# Fitting a minibinder to an anti-sigma factor antagonist

The site on this Actinomycetes anti-sigma factor antagonist posed a mixed chemical problem. Its helices presented leucine, valine and methionine among serines, threonines and lysines, while nearby loops set aspartates beside aromatic rings. Covering such a surface shields nonpolar groups from water, but it also strips water from polar ones.

Target sequence: MELKVSTRSHAGHALVAITGEIDLYTAPHLQSEFTRLLQEGPSRVVIDMSAVDFCDSTGMNVLLSALKRMKEQGGALDVAAPRPAVRKILQVTGLDSVFTVHDEVPQEFLITEGS

Starting minibinder, 94 residues: PSPKEIFMSFFTIQFMHIVFGLLKLGFISFEQLKEIIEKFIKEYPDLSEEDIELLKKLIELAKNPEKWDEIDKILYKEAVKKQIEVKKYEKENQ

Predicted complex (target, then binder):
Amino acid sequence: MELKVSTRSHAGHALVAITGEIDLYTAPHLQSEFTRLLQEGPSRVVIDMSAVDFCDSTGMNVLLSALKRMKEQGGALDVAAPRPAVRKILQVTGLDSVFTVHDEVPQEFLITEGS
Amino acid sequence: PSPKEIFMSFFTIQFMHIVFGLLKLGFISFEQLKEIIEKFIKEYPDLSEEDIELLKKLIELAKNPEKWDEIDKILYKEAVKKQIEVKKYEKENQ
């Protein structure tokens, strides 16, 4: 389906909220967003996957490449709120030992008060 | 092929492509890749003989880092092929 990517940055922290499906057709858009974001040099990135219905291997490898680039920059990139299908892939592949995975978006990345 | 075979084959190639990405990017060792693949084979008795042979072949090919770029291209092409097959099935059954 269609992919929506929303990035919010504050004080070196970036929240990347993804909606829809990440597959061979949409992964290039996601890659472009990470390329632009990582040029800004954030210290922490959190990927909100709560609205991701589907993520295939092309999408997962985009996330892995972004993680590697973040680690090379001395930063961190975490995954938050993956749905059951994505969680299963993370477990089976061992990605849940490579990414820090949160059950929900950490509070310091939410801009809800004063909004 | 049956719906189950189509989706299991798709799941298997997705698994292979992701786990190989971990190896190529340096997040896991070859021995860890072997352990992950062997565990996958044990956990999924519905795997076809063809898919089991592909998984075992990935272990053998991954021993040689000089072949990793070629392996990555093959896995990407196979993942695309299976995604197209899944989309064809979904169209015909909607």
């Amino acid at each position: 389906m269609e992919l929506k990517v929303s990035t919010r940055s504050h004080a070196g922290h970036a929240l990347v909220a993804i909606t829809g499906e990440i597959d061979l057709y949409t992964a290039p858009h996601l890659q472009s967003e990470f390329t632009r974001l990582l040029q800004e040099g954030p210290s922490r990135v959190v990927i909100d996957m709560s609205a991701v219905d589907f993520c295939d291997s092309t999408g997962m490898n985009v996330l892995l490449s972004a993680l590697k680039r973040m680690k090379e920059q001395g930063g961190a990139l975490d995954v938050a709120a993956p749905r059951p299908a994505v969680r299963k892939i993370l477990q089976v592949t061992g990605l849940d030992s490579v990414f820090t995975v949160h059950d929900e978006v950490p509070q310091e990345f939410l801009i809800t008060e004063g909004s | 092929p049956s719906p189950k075979e189509i989706f299991m084959s798709f799941f298997t190639i997705q698994f292979m492509h992701i786990v190989f990405g971990l190896l190529k990017l340096g997040f896991i060792s070859f021995e860890q890749l072997k352990e992950i693949i062997e565990k996958f084979i044990k956990e999924y008795p519905d795997l076809s003989e063809e898919d089991i042979e592909l998984l075992k072949k990935l272990i053998e090919l991954a021993k040689n880092p000089e072949k990793w770029d070629e392996i990555d291209k093959i896995l990407y092409k196979e993942a695309v092929k299976k995604q197209i097959e899944v989309k064809k099935y979904e169209k015909e059954n909607q």

All structures and binding changes came from computational prediction, and none was measured in the lab.

In the starting model, the binder's first helix ran from target Phe54 and Ser57 toward Leu64, and the loop after it reached target Leu67 and Val98. Binder helix 2 lay against target Val92 and Thr93, and helix 4 against target Leu24 and Thr58. Each variant was made from, and compared with, the best design so far, called the template.

## V19L

Variant V19L behaved as a compromised binder in the prediction. Binder Val19, in helix 1, had rested against target Thr93, whereas leucine found no stable partner. Binder His17 gained contacts with target Thr58 and Asn61, but these did not compensate. The shorter, β-branched valine probably fitted this space better, and it was kept.

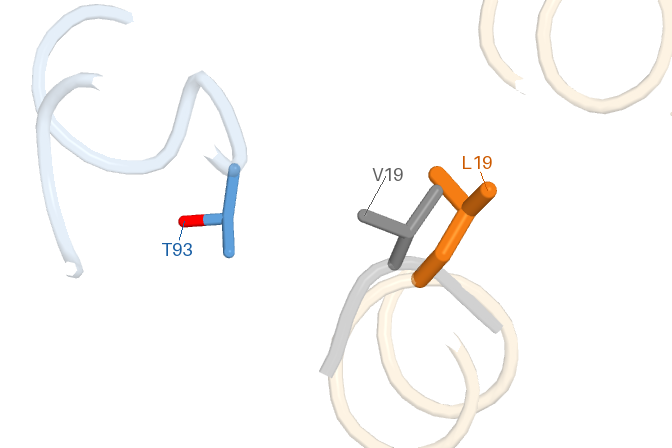
V19L is shown near target Thr93, with the old side chain in gray, the new one in orange and the target in blue. Dashes in these pictures mark polar contacts in a single prediction; a bond that most other predictions lack is treated as absent in the text.

## H17N

The predicted effect of H17N on binding was negative. Binder His17, in helix 1, had both packed against target Ser57 and hydrogen-bonded to it. The smaller asparagine only grazed target Ser57 and Asn61, suggesting that it lacked the reach. Binder Tyr76 and Val80 also lost their respective contacts with target Thr58 and Leu24.

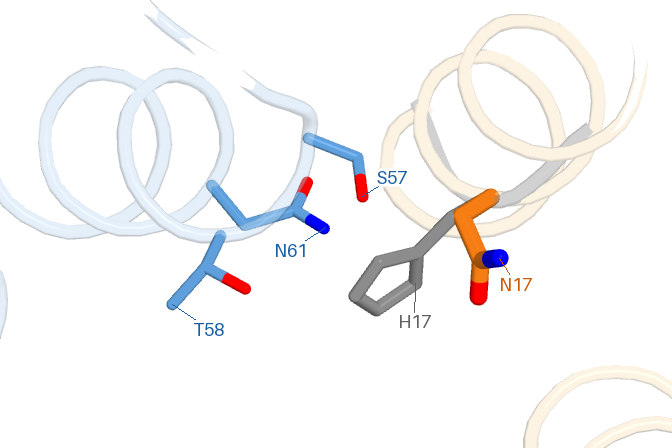
H17N is shown with target Ser57, Thr58 and Asn61.

## H17Y

Binding was next modelled for H17Y, and the result was a large loss relative to the template. Tyrosine still lay against target Ser57 but made no hydrogen bond, and the same helix 4 contacts disappeared. Both replacements pointed to a need for histidine's particular size and placement of polar atoms, so binder His17 stayed.

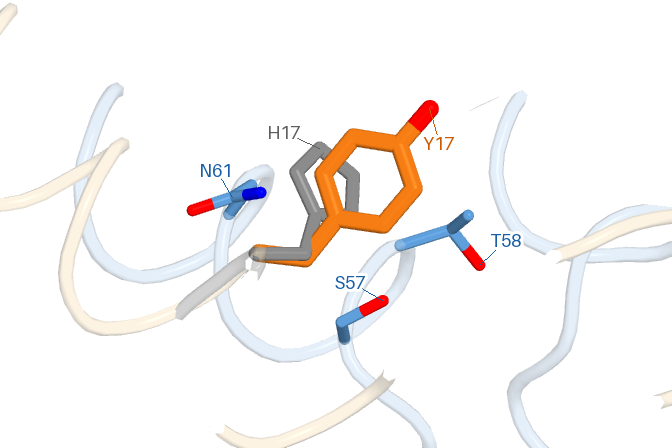
H17Y is shown beside target Ser57, Thr58 and Asn61.

## F27Y

Were the binder to take on F27Y, the expected result would be a large loss of binding. From the loop after helix 1, binder Phe27 had nestled among target Leu64, Leu67, Lys68, Lys71 and Val98. Lysines can line such a pocket because their stems are nonpolar. Tyrosine retained only target Leu67 and Val98, perhaps because its hydroxyl was hard to bury and displaced the ring.

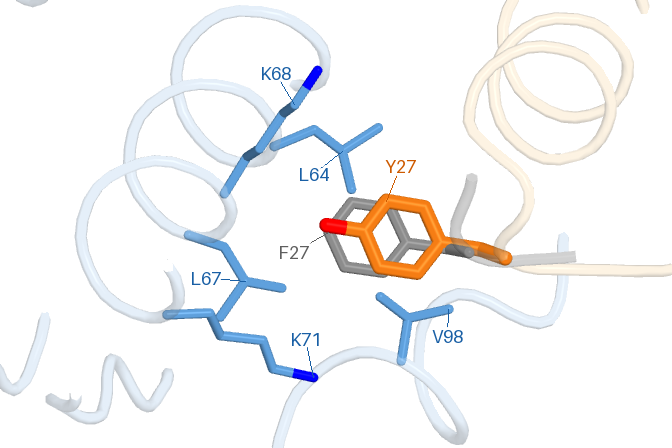
F27Y is shown among target Leu64, Leu67, Lys68, Lys71 and Val98.

## Q14K

Variant Q14K was predicted to be a severely compromised binder. Binder Gln14, in helix 1, had touched target Asp56 and hydrogen-bonded to both the backbone and side chain of target Ser57. With lysine, the binder could not be placed reliably. A positive charge near an aspartate may look attractive, but lysine cannot accept hydrogen bonds as an amide can, which may explain the loss.

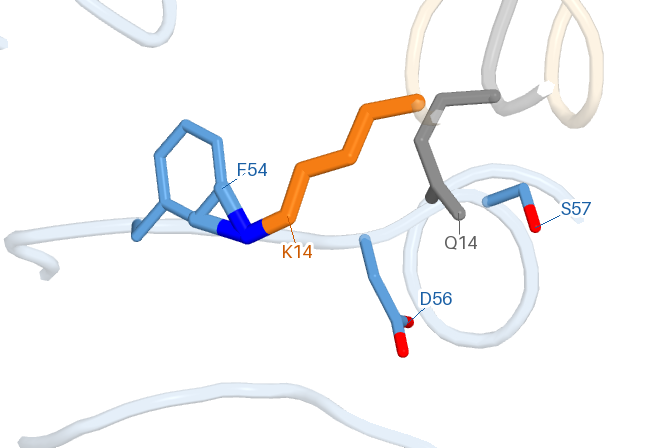
Q14K is shown with target Phe54, Asp56 and Ser57.

## F27G

The computed effect of F27G was strongly negative. Glycine removed the binder ring that had sat among target Leu64, Leu67 and Val98, and no trustworthy arrangement of the complex emerged. An empty pocket and a more flexible loop were both plausible causes.

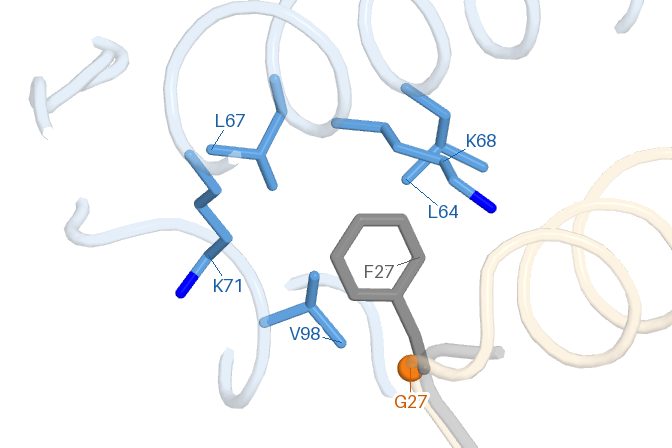
The F27G variant is laid onto the earlier design's pose, with target Leu64, Leu67, Lys68, Lys71 and Val98.

## F27V

When binding was modelled for F27V, the result was a large loss against the template. The binder's position was again uncertain, so no new contacts could be read. Valine is nonpolar but short, and hydrophobicity alone seemed insufficient. Together, the substitutions here suggested a pocket suited to a large ring without a polar tip. Binder Phe27 was retained.

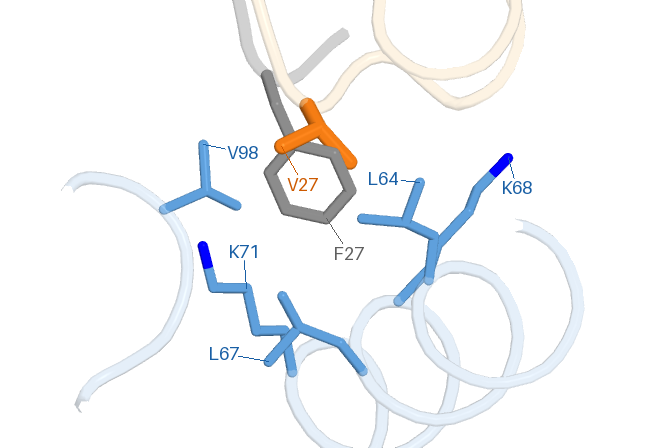
F27V is shown with target Leu64, Leu67, Lys68, Lys71 and Val98.

## F15M

With F15M, the binder would be expected to lose affinity. Methionine contacted target Val92 and Thr93 from helix 1, just as binder Phe15 had. However, binder Val19 came away from target Thr93, while binder His17 gained a backbone hydrogen bond to target Asn61. A flexible chain may have supported the neighbouring packing less well than a rigid ring.

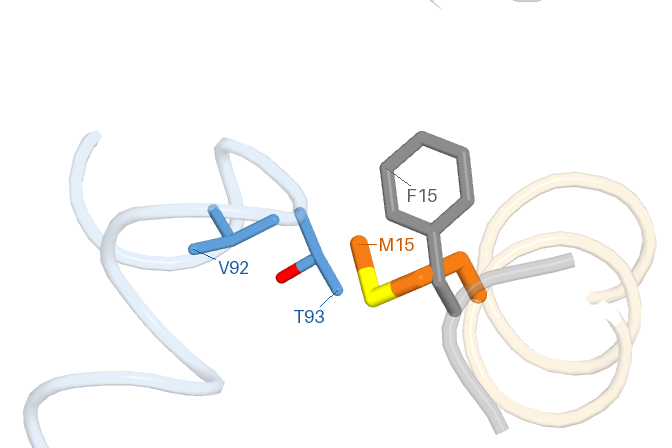
F15M is shown against target Val92 and Thr93.

## L22Q

Variant L22Q behaved as an improved binder in the model and became the template. Binder Leu22, in helix 1, had contacted target Leu64, Leu95 and Val98. Glutamine stayed against the leucines and added a hydrogen bond to the backbone of target Thr93. That bond apparently outweighed losing the Val98 contact and the one between binder Phe11 and target Val92. Even a greasy patch can offer polar backbone atoms.

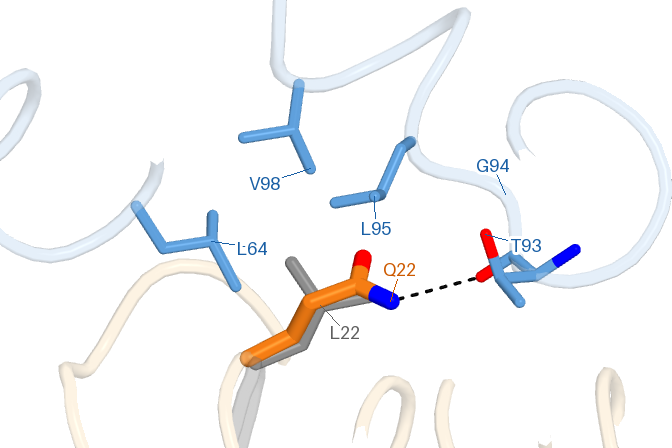
L22Q is shown with target Leu64, Thr93, Gly94, Leu95 and Val98.

## Q22Y

The predicted effect of Q22Y was strongly negative. Tyrosine lay against target Leu95 and Val98 and hydrogen-bonded to the backbone of target Gly94, giving up Leu64 and the Thr93 bond. Binder Ile36 and Tyr44 also separated from target Thr93 and Val92, respectively. The bulky ring probably disturbed the surrounding fit, and binder Gln22 was kept.

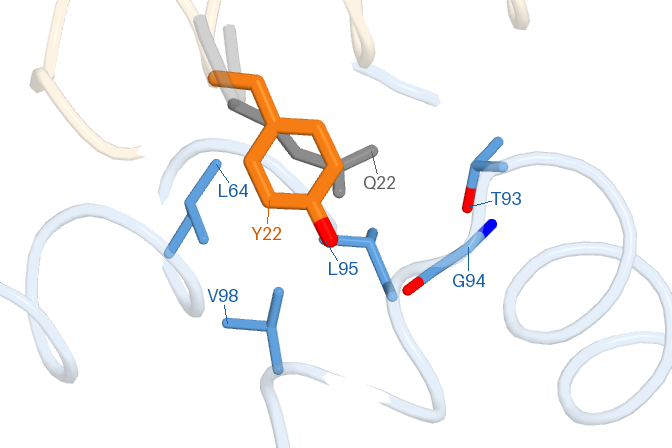
Q22Y is shown beside target Leu64, Thr93, Gly94, Leu95 and Val98.

## E66K

Binding was computed for E66K, and the result was rough parity with the template. Neither residue at this helix 4 position engaged the target consistently, which probably explained why reversing the charge mattered little. Binder Tyr76 lost contact with target Leu24 at no evident cost. The mutation was not carried forward.

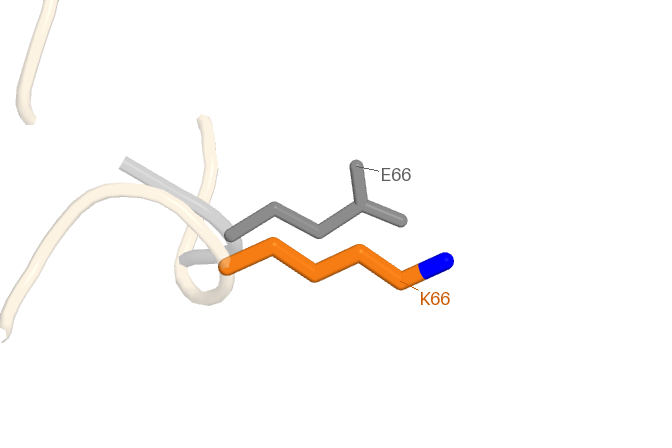
E66K is shown with no target residue close enough to draw.

## K87M

Were the binder to take on K87M, little change in binding would be expected. Binder Lys87, in helix 4, had touched target Met1, while its replacement had no lasting partner. Binder Phe10 and Tyr76 left target Phe54 and Leu24, and binder His17 lost its hydrogen bond to target Ser57. The contacts did not explain why these losses were tolerated. Lysine stayed.

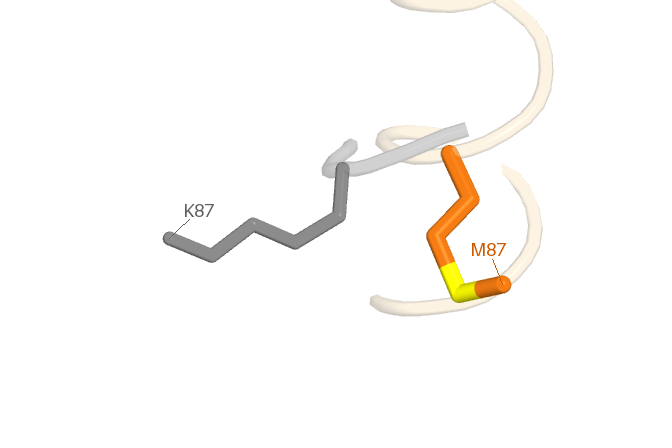
K87M is shown with the old binder laid onto the new pose and no target residue near enough to draw.

## I28L

Variant I28L was modelled as roughly equivalent to the template and was not adopted. Binder Ile28 had only brushed target Val98, and leucine made no persistent contact, although binder His17 gained a hydrogen bond to target Asn61. Despite adjoining binder Phe27, this loop position seemed peripheral.

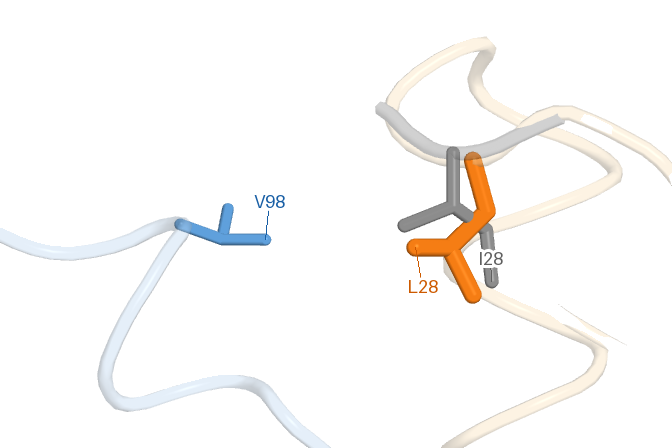
I28L is shown near target Val98.

## F15H

The computed effect of F15H was negative. Histidine still touched target Thr93 but traded packing against target Val92 for a hydrogen bond to its backbone. Binder His17 gained bonds to target Asn61, yet binder Val19 and Ile36 left target Thr93, and binder Phe10 left target Phe54. As with methionine, replacing binder Phe15 seemed to loosen packing that extra hydrogen bonds could not replace.

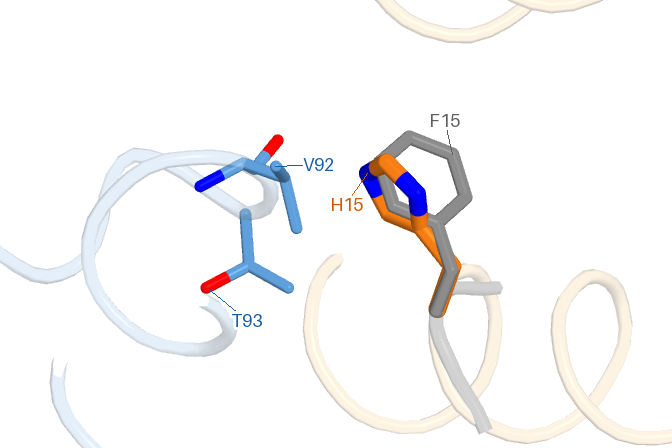
F15H is shown with target Val92 and Thr93.

## Q83E

Binding was predicted for Q83E, and the result was a gain, making this variant the template. Binder Gln83, in helix 4, had by now only skimmed target Phe54 and Asp56. Glutamate packed against target Leu24 and Asp56 and hydrogen-bonded to the Leu24 backbone. Binder Lys87 settled onto target Asp23 and Leu24 as binder Tyr76 and Val80 left that leucine, and binder His17 gained a backbone hydrogen bond to target Asn61.

The new carboxylate sat close to target Asp23 and Asp56, where like charges should repel. The backbone bond and the repositioned lysine presumably more than covered that cost.

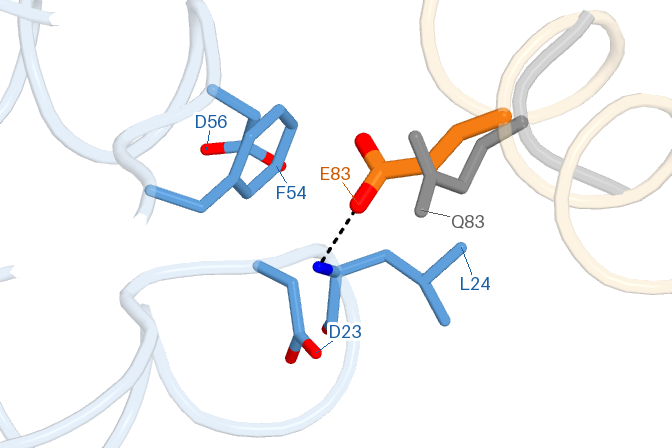
Q83E is shown among target Asp23, Leu24, Phe54 and Asp56.

## K87R

With K87R, binding would be expected to stay about the same. Binder Lys87 now formed a salt bridge with target Asp23 and lay along Asp23, Leu24 and Tyr25. Arginine kept only the salt bridge, suggesting that charge mattered more here than close packing. The template was unchanged.

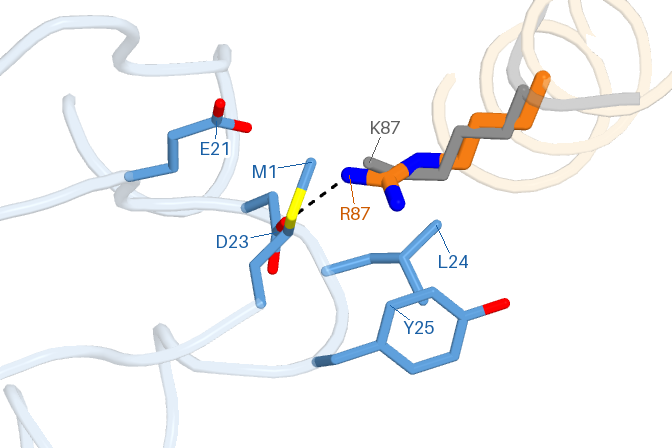
K87R is shown with target Met1, Glu21, Asp23, Leu24 and Tyr25.

## F40V

Variant F40V behaved as a weaker binder in the prediction and was set aside. Binder Phe40, in helix 2, had pressed against target Val92, which valine scarcely reached. Binder Glu43 lost its salt bridge to target Lys88, and binder Glu83 lost both its proximity to target Asp23 and its bond to the Leu24 backbone. The smaller side chain may have changed how the whole binder sat.

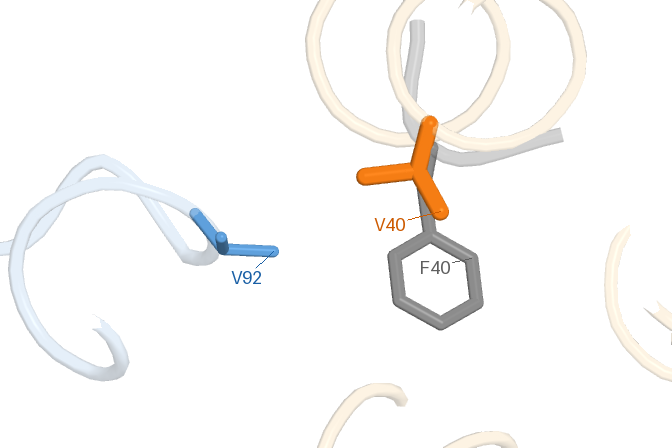
F40V is shown beside target Val92.

## The resulting design

The best design overall was L22Q/Q83E, which was predicted to bind far better than the start.

Final sequence: PSPKEIFMSFFTIQFMHIVFGQLKLGFISFEQLKEIIEKFIKEYPDLSEEDIELLKKLIELAKNPEKWDEIDKILYKEAVKKEIEVKKYEKENQ

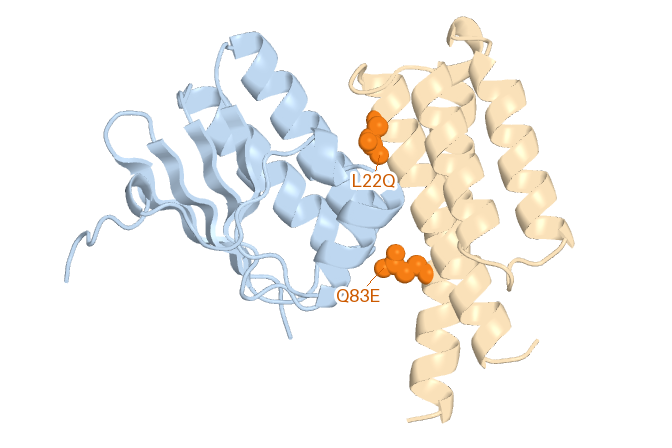
The final complex is shown with the target in pale blue, the binder in pale orange and the L22Q/Q83E side chains as orange spheres.

## What this target wants from a binder

The predictions favored a closely fitted nonpolar core. Binder Phe27 filled the pocket around target Leu64, Leu67 and Val98, while binder Phe15, Phe40 and the compact Val19 covered target Val92 and Thr93. Binder Ile18, Leu25 and Ile36 also packed in the interface but were never varied.

Around that core, the models favored precisely placed polar groups: binder Gln14 and His17 at target Ser57, binder Gln22 at the backbone of target Thr93, and binder Glu83 at the backbone of target Leu24. Either lysine or arginine at binder position 87 could pair with target Asp23.

The predictions argued against shrinking the core phenylalanines or making them polar, putting bulkier side chains at binder positions 19 and 22, and replacing the partners of target Ser57. A new hydrogen bond appeared to help only when the core packing largely survived.